# Mutating an antibody Fv against a DUF3039 domain-containing protein

The target was a DUF3039 domain-containing protein from Actinomycetes: MEHELRAEYADGSSPDDIDPAVKTWHVVREGDGLTGMCGHELDPGAAVRSVDLWGTGKVPICHSCGALYLRESP

The starting antibody Fv, numbered sequentially along each chain, was: VH: EVQLVQSGAEVKKPGESLKISCKGSGYIFIAYYLGWVRQMPGKGLEWMGIIQPYRSKTRYSPSFQGQVTISADKSITTAYLQWSSLKASDTAMYYCARTFSQFALDYWGQGTLVTVSS VL: DIVMTQTPLSSPVTLGQPASISCRSSQSLLDDLGVYLLSWLQQRPGQPPRLLIYDAINRASGVPDRFSGSGAGTDFTLKISRVEAEDVGVYYCMQNAQIPPTFGGGTKVEIK

Structure prediction before any mutation:
Amino acid sequence: MEHELRAEYADGSSPDDIDPAVKTWHVVREGDGLTGMCGHELDPGAAVRSVDLWGTGKVPICHSCGALYLRESP
Amino acid sequence: EVQLVQSGAEVKKPGESLKISCKGSGYIFIAYYLGWVRQMPGKGLEWMGIIQPYRSKTRYSPSFQGQVTISADKSITTAYLQWSSLKASDTAMYYCARTFSQFALDYWGQGTLVTVSS
Amino acid sequence: DIVMTQTPLSSPVTLGQPASISCRSSQSLLDDLGVYLLSWLQQRPGQPPRLLIYDAINRASGVPDRFSGSGAGTDFTLKISRVEAEDVGVYYCMQNAQIPPTFGGGTKVEIK
């Protein structure tokens, strides 16, 4: 797994909440752990999803991460 | 390169305490949850609980709540599973596993066989 | 808890022939992002489990393409297109849509 999506939560929401409100999803390189490709620092407990959701239009994705991910995609 | 190395096999008597370990390497330990799974002899898999090592936040299966304690020491990238008083019915193989994509278990330790007998 | 039911319990297969394993959940495994939160695990004799498929259809890293996952709602299938000797073992489905995650009872694949 080279890339994954990790959640940034809305103000006042935490990954520890029962139904946390996701603001946007960031692309993270495996090995960079807690830092989005755009440089955004993410909560260690943030939800993780497959990068296959990127580009489907079903998730709000960070525009900077999206652009950077396209440049690294085969 | 991701590795989860568990502590060695244990032979114990009922009533004894036990703490087994799972050491992670080759990845950023605090960025992933670690889970524990039981497999009784000749049986299937049972999810026991998970820990987020950064804040030591735990969630347990109702079947294991109050029966075991899951903990972690992030300074040595190690998670633990602990009993205060073992029962013969605790005889099983115990696996630790790393989570991915809403708690799918992508890397597994080699297992720790715990035998509890009189 | 979501109950996971696997069939068959045992699948003896001639080497090189396909195998198909079914998993049924008591509730939908669909999440709010349109993903079915179901995994398939392989446990070879004497070894720990190994992730084969996540999110119902995605092969984990290093898993041969003879393994494929499919399904939707409550019905899921793992297929092995051509069974090899190293595919002997027990296969489990697992849901991670709700806590506690729960496993199917397992399907033993063996060469006849």

All structures and binding outcomes here were predicted from models of the complex, not measured.

## The VH loops and VL CDR-L1

The first design combined VH R55W, VH F100L, VL D31S and VL Y54G, and predicted binding was greatly reduced. In the starting sequence, VH R55 formed salt bridges with target D16 and D43, VL D31 paired with target R49, and VH F100 rested against target V48. The mutant could not be placed reliably on the target. Removing complementary charges from both chains was a plausible cause.

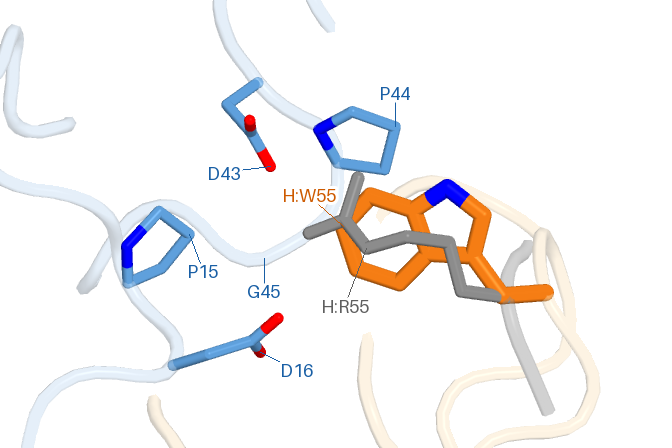
VH R55W near target D16 and D43, with the old side chain gray, the new one orange and target residues blue. Only one of the repeated predictions is pictured each time, with dashes for its possible hydrogen bonds; the description keeps to bonds found in a majority of the models.

VH Y33W, VH F103Y and VL L33Y came next, and the modelled interaction got stronger. Like the leucine before it, VL Y33 lay against target W25, L53 and V59. It gave up target R49 but reached K58, hydrogen-bonded to W25 and made a backbone hydrogen bond with T56. A ring bearing a hydroxyl seemed well suited to this largely hydrophobic patch. VH W33 only grazed the target and VH Y103 made no lasting contact, although either could have contributed. This design became the parent sequence.

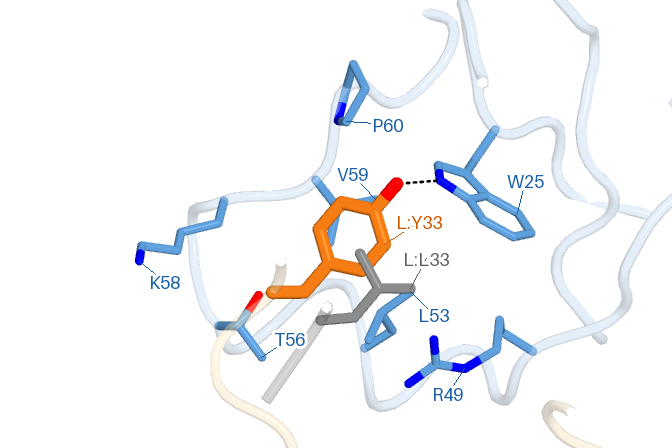
VL L33Y beside target W25, L53, T56, K58 and V59.

Together, VH Q52N, VH F100G, VH Q102D and VL Y33L were predicted to be neutral. VL L33 lost the hydrogen bond to target W25, VH N52 lost one to the backbone of target P44, and VH G100 surrendered most of the phenylalanine's packing. However, VH D102 gained a salt bridge with target R49 and a hydrogen bond to the S50 backbone, which may have compensated. The parent sequence was kept.

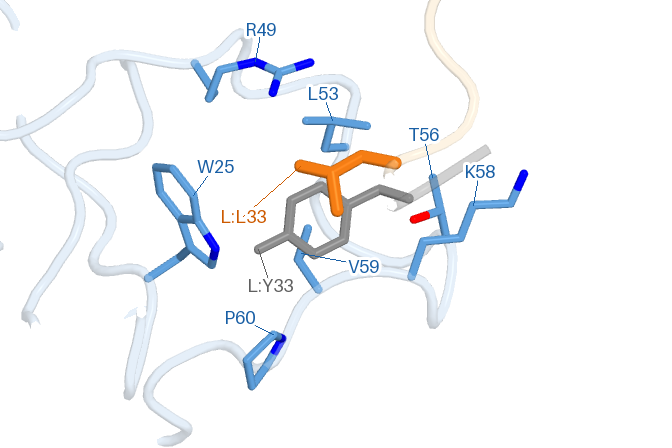
VL Y33L beside target W25, L53 and V59.

A design with VH Y32Q, VH F100Y, VL D31Q and VL Y33Q was far less likely to bind, by the model. It lacked the tyrosine rings that had met target E4 and V48 (VH Y32) and the target W25 patch (VL Y33), as well as the charge facing target R49. Glutamine offers neither a ring nor a charge, but with no dependable bound structure, this explanation remained an inference.

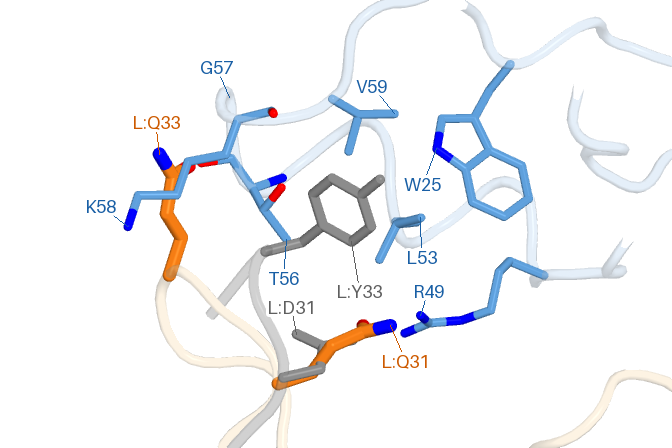
VL Y33Q and D31Q laid onto the parent's pose, near target W25, R49 and V59.

The mutations VL D31A, D32N and Y33Q were predicted to be strongly deleterious as a set. VL D32 had only brushed target K58, so losing the VL D31 salt bridge and the VL Y33 ring seemed the likelier cause. Again, the model settled on no clear binding arrangement.

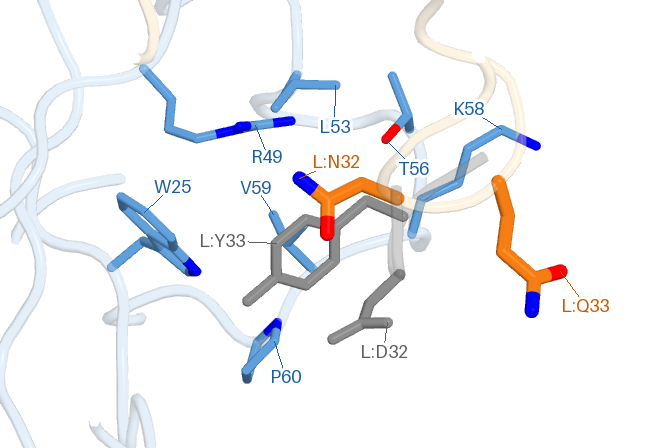
VL Y33Q and D32N near target W25, R49 and K58.

## CDR-H2, CDR-L2 and their neighbouring loops

With VH K57T, VH F100Y, VL N58L and VL I99L, predicted binding improved. The lysine at VH 57 had hardly engaged target D16 despite their opposite charges, whereas the shorter threonine packed and hydrogen-bonded there. VH R59 and VH W33 also gained hydrogen bonds to the backbones of target P15 and G45, respectively. These gains may have outweighed losses elsewhere: VH Y100 kept only its contact with target V48, and VL L58 touched target D52 without the former hydrogen bond. VL L99 just reached target I18. All four mutations entered the parent sequence.

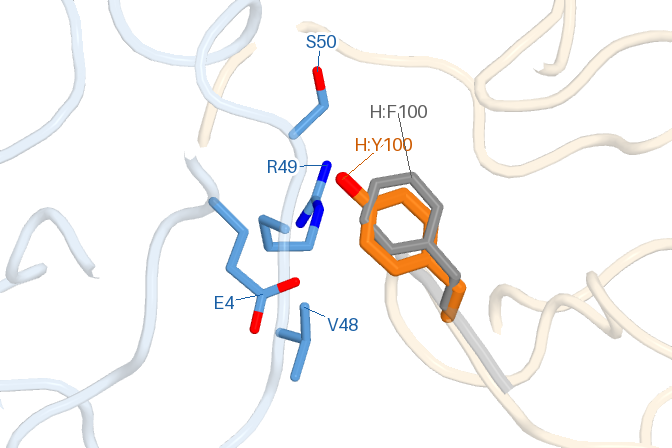
VH F100Y beside target V48, R49 and S50.

After VH T57K, VH Y100L, VL Y33S and VL V35I, the modelled interaction got weaker. VH K57 lost the hydrogen bond to target D16, and VH L100 only skimmed target V48. The small VL S33 bonded to the backbone of target K58 but supplied none of the tyrosine's packing. Added contact between VL I35 and target K58 was apparently too little to compensate.

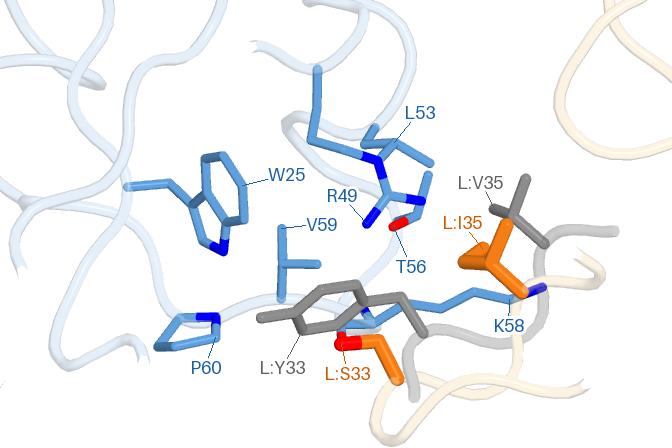
VL Y33S and V35I near target W25, L53 and K58.

VH Q52N, VH T57V, VL Y33L and VL L58N jointly reduced predicted binding. Valine resembles threonine in shape but lacks its hydroxyl, so VH V57 touched target D16 without a hydrogen bond, although VH N52 supplied one. VL L33 retained only packing with target W25 and V59, and VL N58 scarcely met target D52. Thinner VL packing may have contributed.

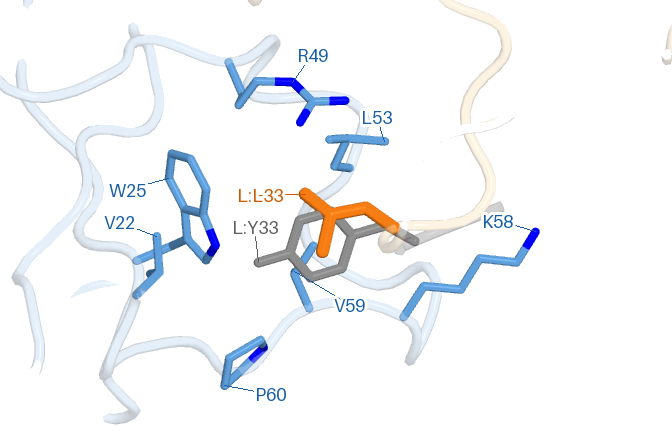
VL Y33L among target W25, L53, K58 and V59.

The combination of VH Y32R, VH Q52F, VL D31G and VL L37F was much less likely to bind, by the model. VH R32 formed a salt bridge with target E4 but brought positive charge close to target R6. VH F52 could not hydrogen-bond to the backbone of target P44, and VL G31 abandoned the salt bridge with target R49. VL F37 did lean on that arginine, but nonpolar contact seemed a poor substitute for the polar pairings.

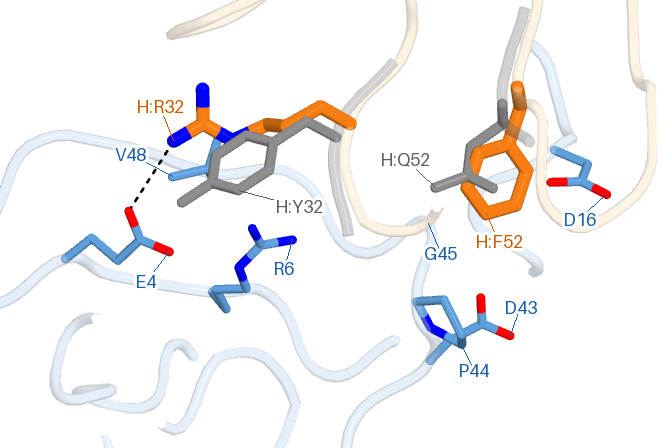
VH Y32R and Q52F near target E4, R6, P44 and G45.

VH W33Y, VH T57K, VL Y33L and VL L58N restored four starting residues, and the modelled interaction became far weaker. VH Y33 preserved the hydrogen bond to the backbone of target G45, but the bonds from VH 57 to target D16 and from VL 33 to target W25 disappeared. VH R59 also let go of the backbone at target P15 and D17, suggesting that the mutations had loosened the hold on that whole loop.

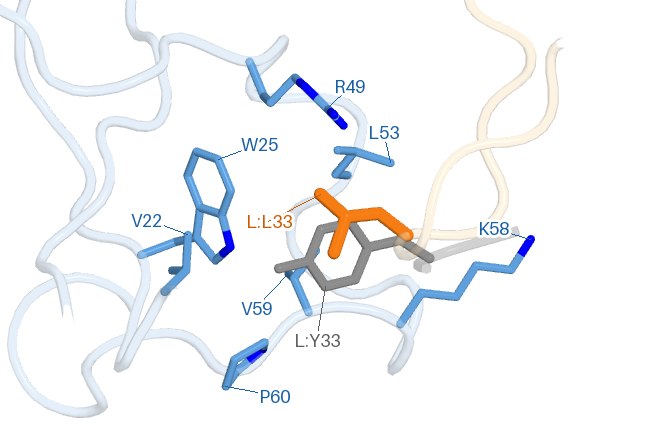
VL Y33L facing target W25, R49 and V59.

For VH W33H, VH Y54M, VH Y100Q and VL L99V, predicted binding fell sharply. The new VH side chains still met target G45, P44 and V48, respectively, and VL V99 lost only a faint touch on target I18. These local changes did not explain so large a drop. The unmutated VH T57 lost its hold on target D16, hinting that replacing the large aromatic residues had effects further away.

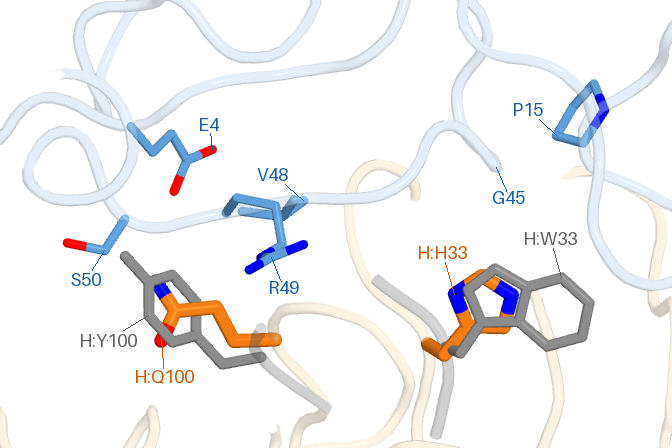
VH Y100Q and W33H near target G45 and V48.

A design carrying VH Y32K, VH Y54I, VL D31E and VL Y33W was less likely to bind, by the model. VL E31 preserved the salt bridge with target R49, and VH I54 still covered target P44. VL W33 spread onto target V22 and P60 but lost contact with L53 and the hydrogen bond to W25. VH K32, like arginine earlier, paired with target E4 while approaching R6. Either the missing bond or charge repulsion could have mattered.

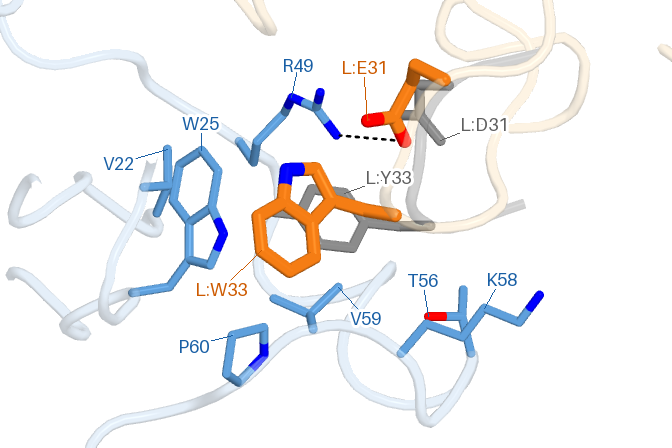
VL Y33W and D31E near target V22, W25, R49 and P60.

## CDR-H3 and the target's V48 to S50 segment

VH Q52N, VH Q102N and VL L58I left predicted binding essentially unchanged. VH N102 kept the backbone-to-backbone hydrogen bond with target V48, which does not directly involve a side chain, and VL I58 sat against target D52 as leucine had. VH N52 traded a hydrogen bond to the backbone of target P44 for one to D16, apparently a fair exchange. These mutations were not carried forward.

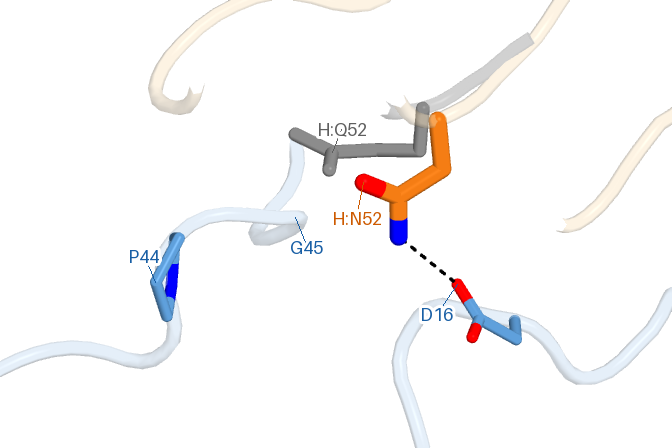
VH Q52N near target D16, P44 and G45.

When VH Q102N was joined instead by VL L37H and VL I57T, the set was predicted to be deleterious. Neither VL position made much contact before or after. VH N102 now bonded to target R49, and both it and VH S101 lost their backbone pairing with target V48. Because the same asparagine had preserved that pairing in the previous design, the shift probably depended on the accompanying mutations.

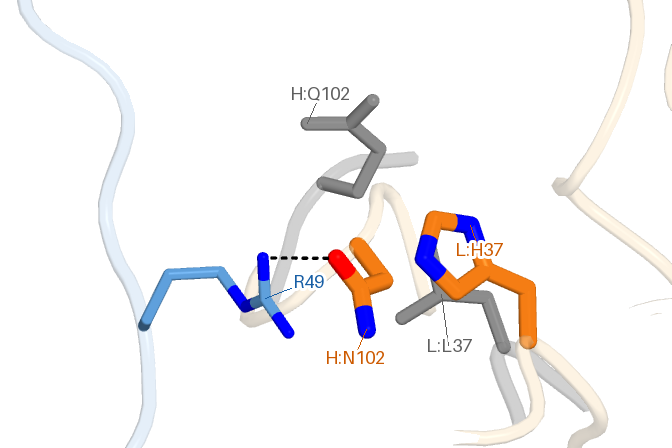
VH Q102N and VL L37H beside target R49.

## The target's W25 patch and D16 loop

With VH D106N, VL Y33I and VL L37H, the modelled interaction weakened greatly. VL I33 touched target R49 and V59 but no longer W25, L53 or K58, and a new hydrogen bond from VL H37 to target R49 did not rescue the design. VH 106 had no stable contact with the target in either form, so any effect there was presumably indirect.

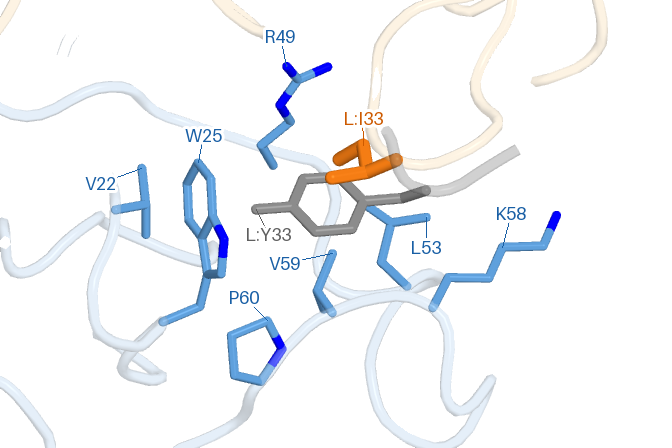
VL Y33I near target W25, R49 and V59.

VH Q52N, VH T57A, VL Y33I and VL L58N together lowered predicted binding. As with valine earlier, VH A57 touched target D16 while VH N52 took over the hydrogen bond. VL I33 again missed target W25, VL N58 made only glancing contacts, and VH Q102 lost its backbone bond to target V48. The cost was plausibly spread across these sites.

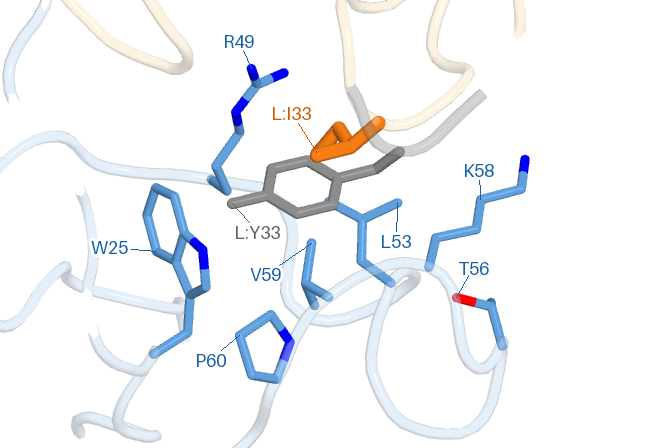
VL Y33I among target W25, R49, L53 and V59.

The set VH W33Y, VH Q52W, VH T57K and VL Y33L was predicted to be highly deleterious. It removed the side chains that had hydrogen-bonded to target G45, P44, D16 and W25. A bulky tryptophan at VH 52 might also have crowded the interface, but no trustworthy complex emerged to show this.

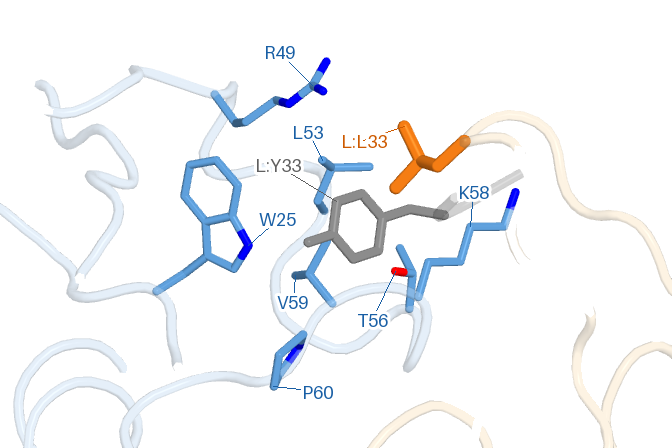
VL Y33L near target W25, L53 and K58.

VH R55N, VH Y100H, VL Y33E and VL L37H made the antibody far less likely to bind, by the model. Its position on the target was uncertain, leaving only the old contacts as a guide. Neutral VH N55 could not reproduce the salt bridges with target D16 and D43, and charged VL E33 was probably a poor match for target W25, L53 and V59.

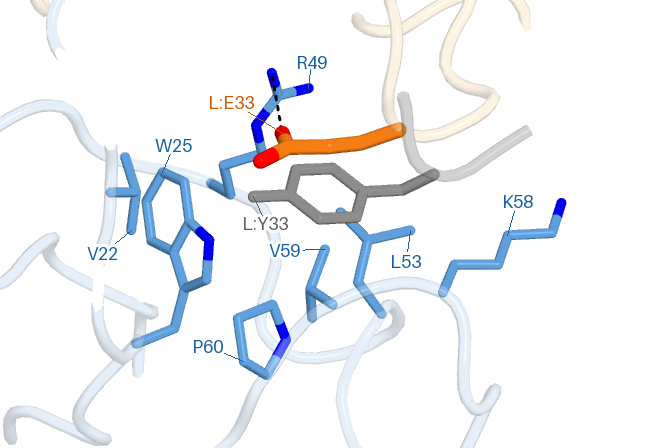
VL Y33E near target W25, L53, K58 and V59.

## The whole interface

The best design overall carried VH Y33W, K57T, F100Y and F103Y with VL L33Y, N58L and I99L. Its predicted binding was greatly improved over the start, although the interface was modelled with only moderate confidence.

Its sequence was: VH: EVQLVQSGAEVKKPGESLKISCKGSGYIFIAYWLGWVRQMPGKGLEWMGIIQPYRSTTRYSPSFQGQVTISADKSITTAYLQWSSLKASDTAMYYCARTYSQYALDYWGQGTLVTVSS VL: DIVMTQTPLSSPVTLGQPASISCRSSQSLLDDYGVYLLSWLQQRPGQPPRLLIYDAILRASGVPDRFSGSGAGTDFTLKISRVEAEDVGVYYCMQNAQLPPTFGGGTKVEIK

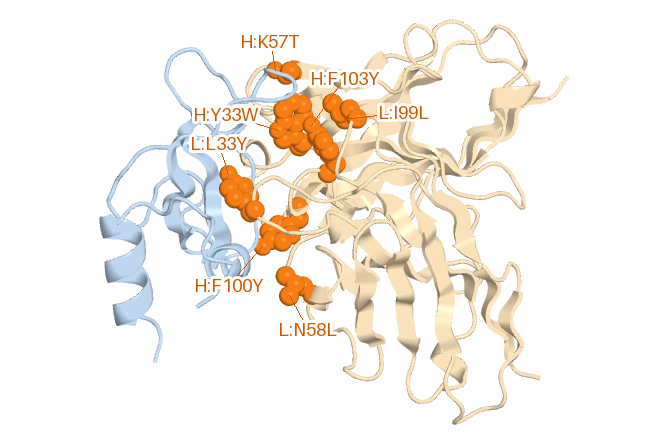
The final complex, with the target pale blue, the binder pale orange and side chains that differ from the start as orange spheres.

On VL, the predictions favored tyrosine at 33, to cover target W25, L53 and V59 while hydrogen-bonding to W25, and an acidic residue at 31 opposite target R49. On VH, they favored arginines at 55 and 59 and threonine at 57 around the target's acidic D16 loop, with an amide side chain at 52. Aromatic residues at VH 32, 33, 54 and 100 met target E4, G45, P44 and V48, while the backbone of VH 101 and 102 paired with target V48. Since mutations always came in groups, each preference was an inference.

The predictions argued against removing the charge at VH 55 or VL 31, placing a positive charge at VH 32 near target R6, or disturbing the CDR-H3 backbone pairing without compensation. They also favored leaving VL Y33 in place: its replacement was tolerated only in a design where VH D102 added a salt bridge to target R49.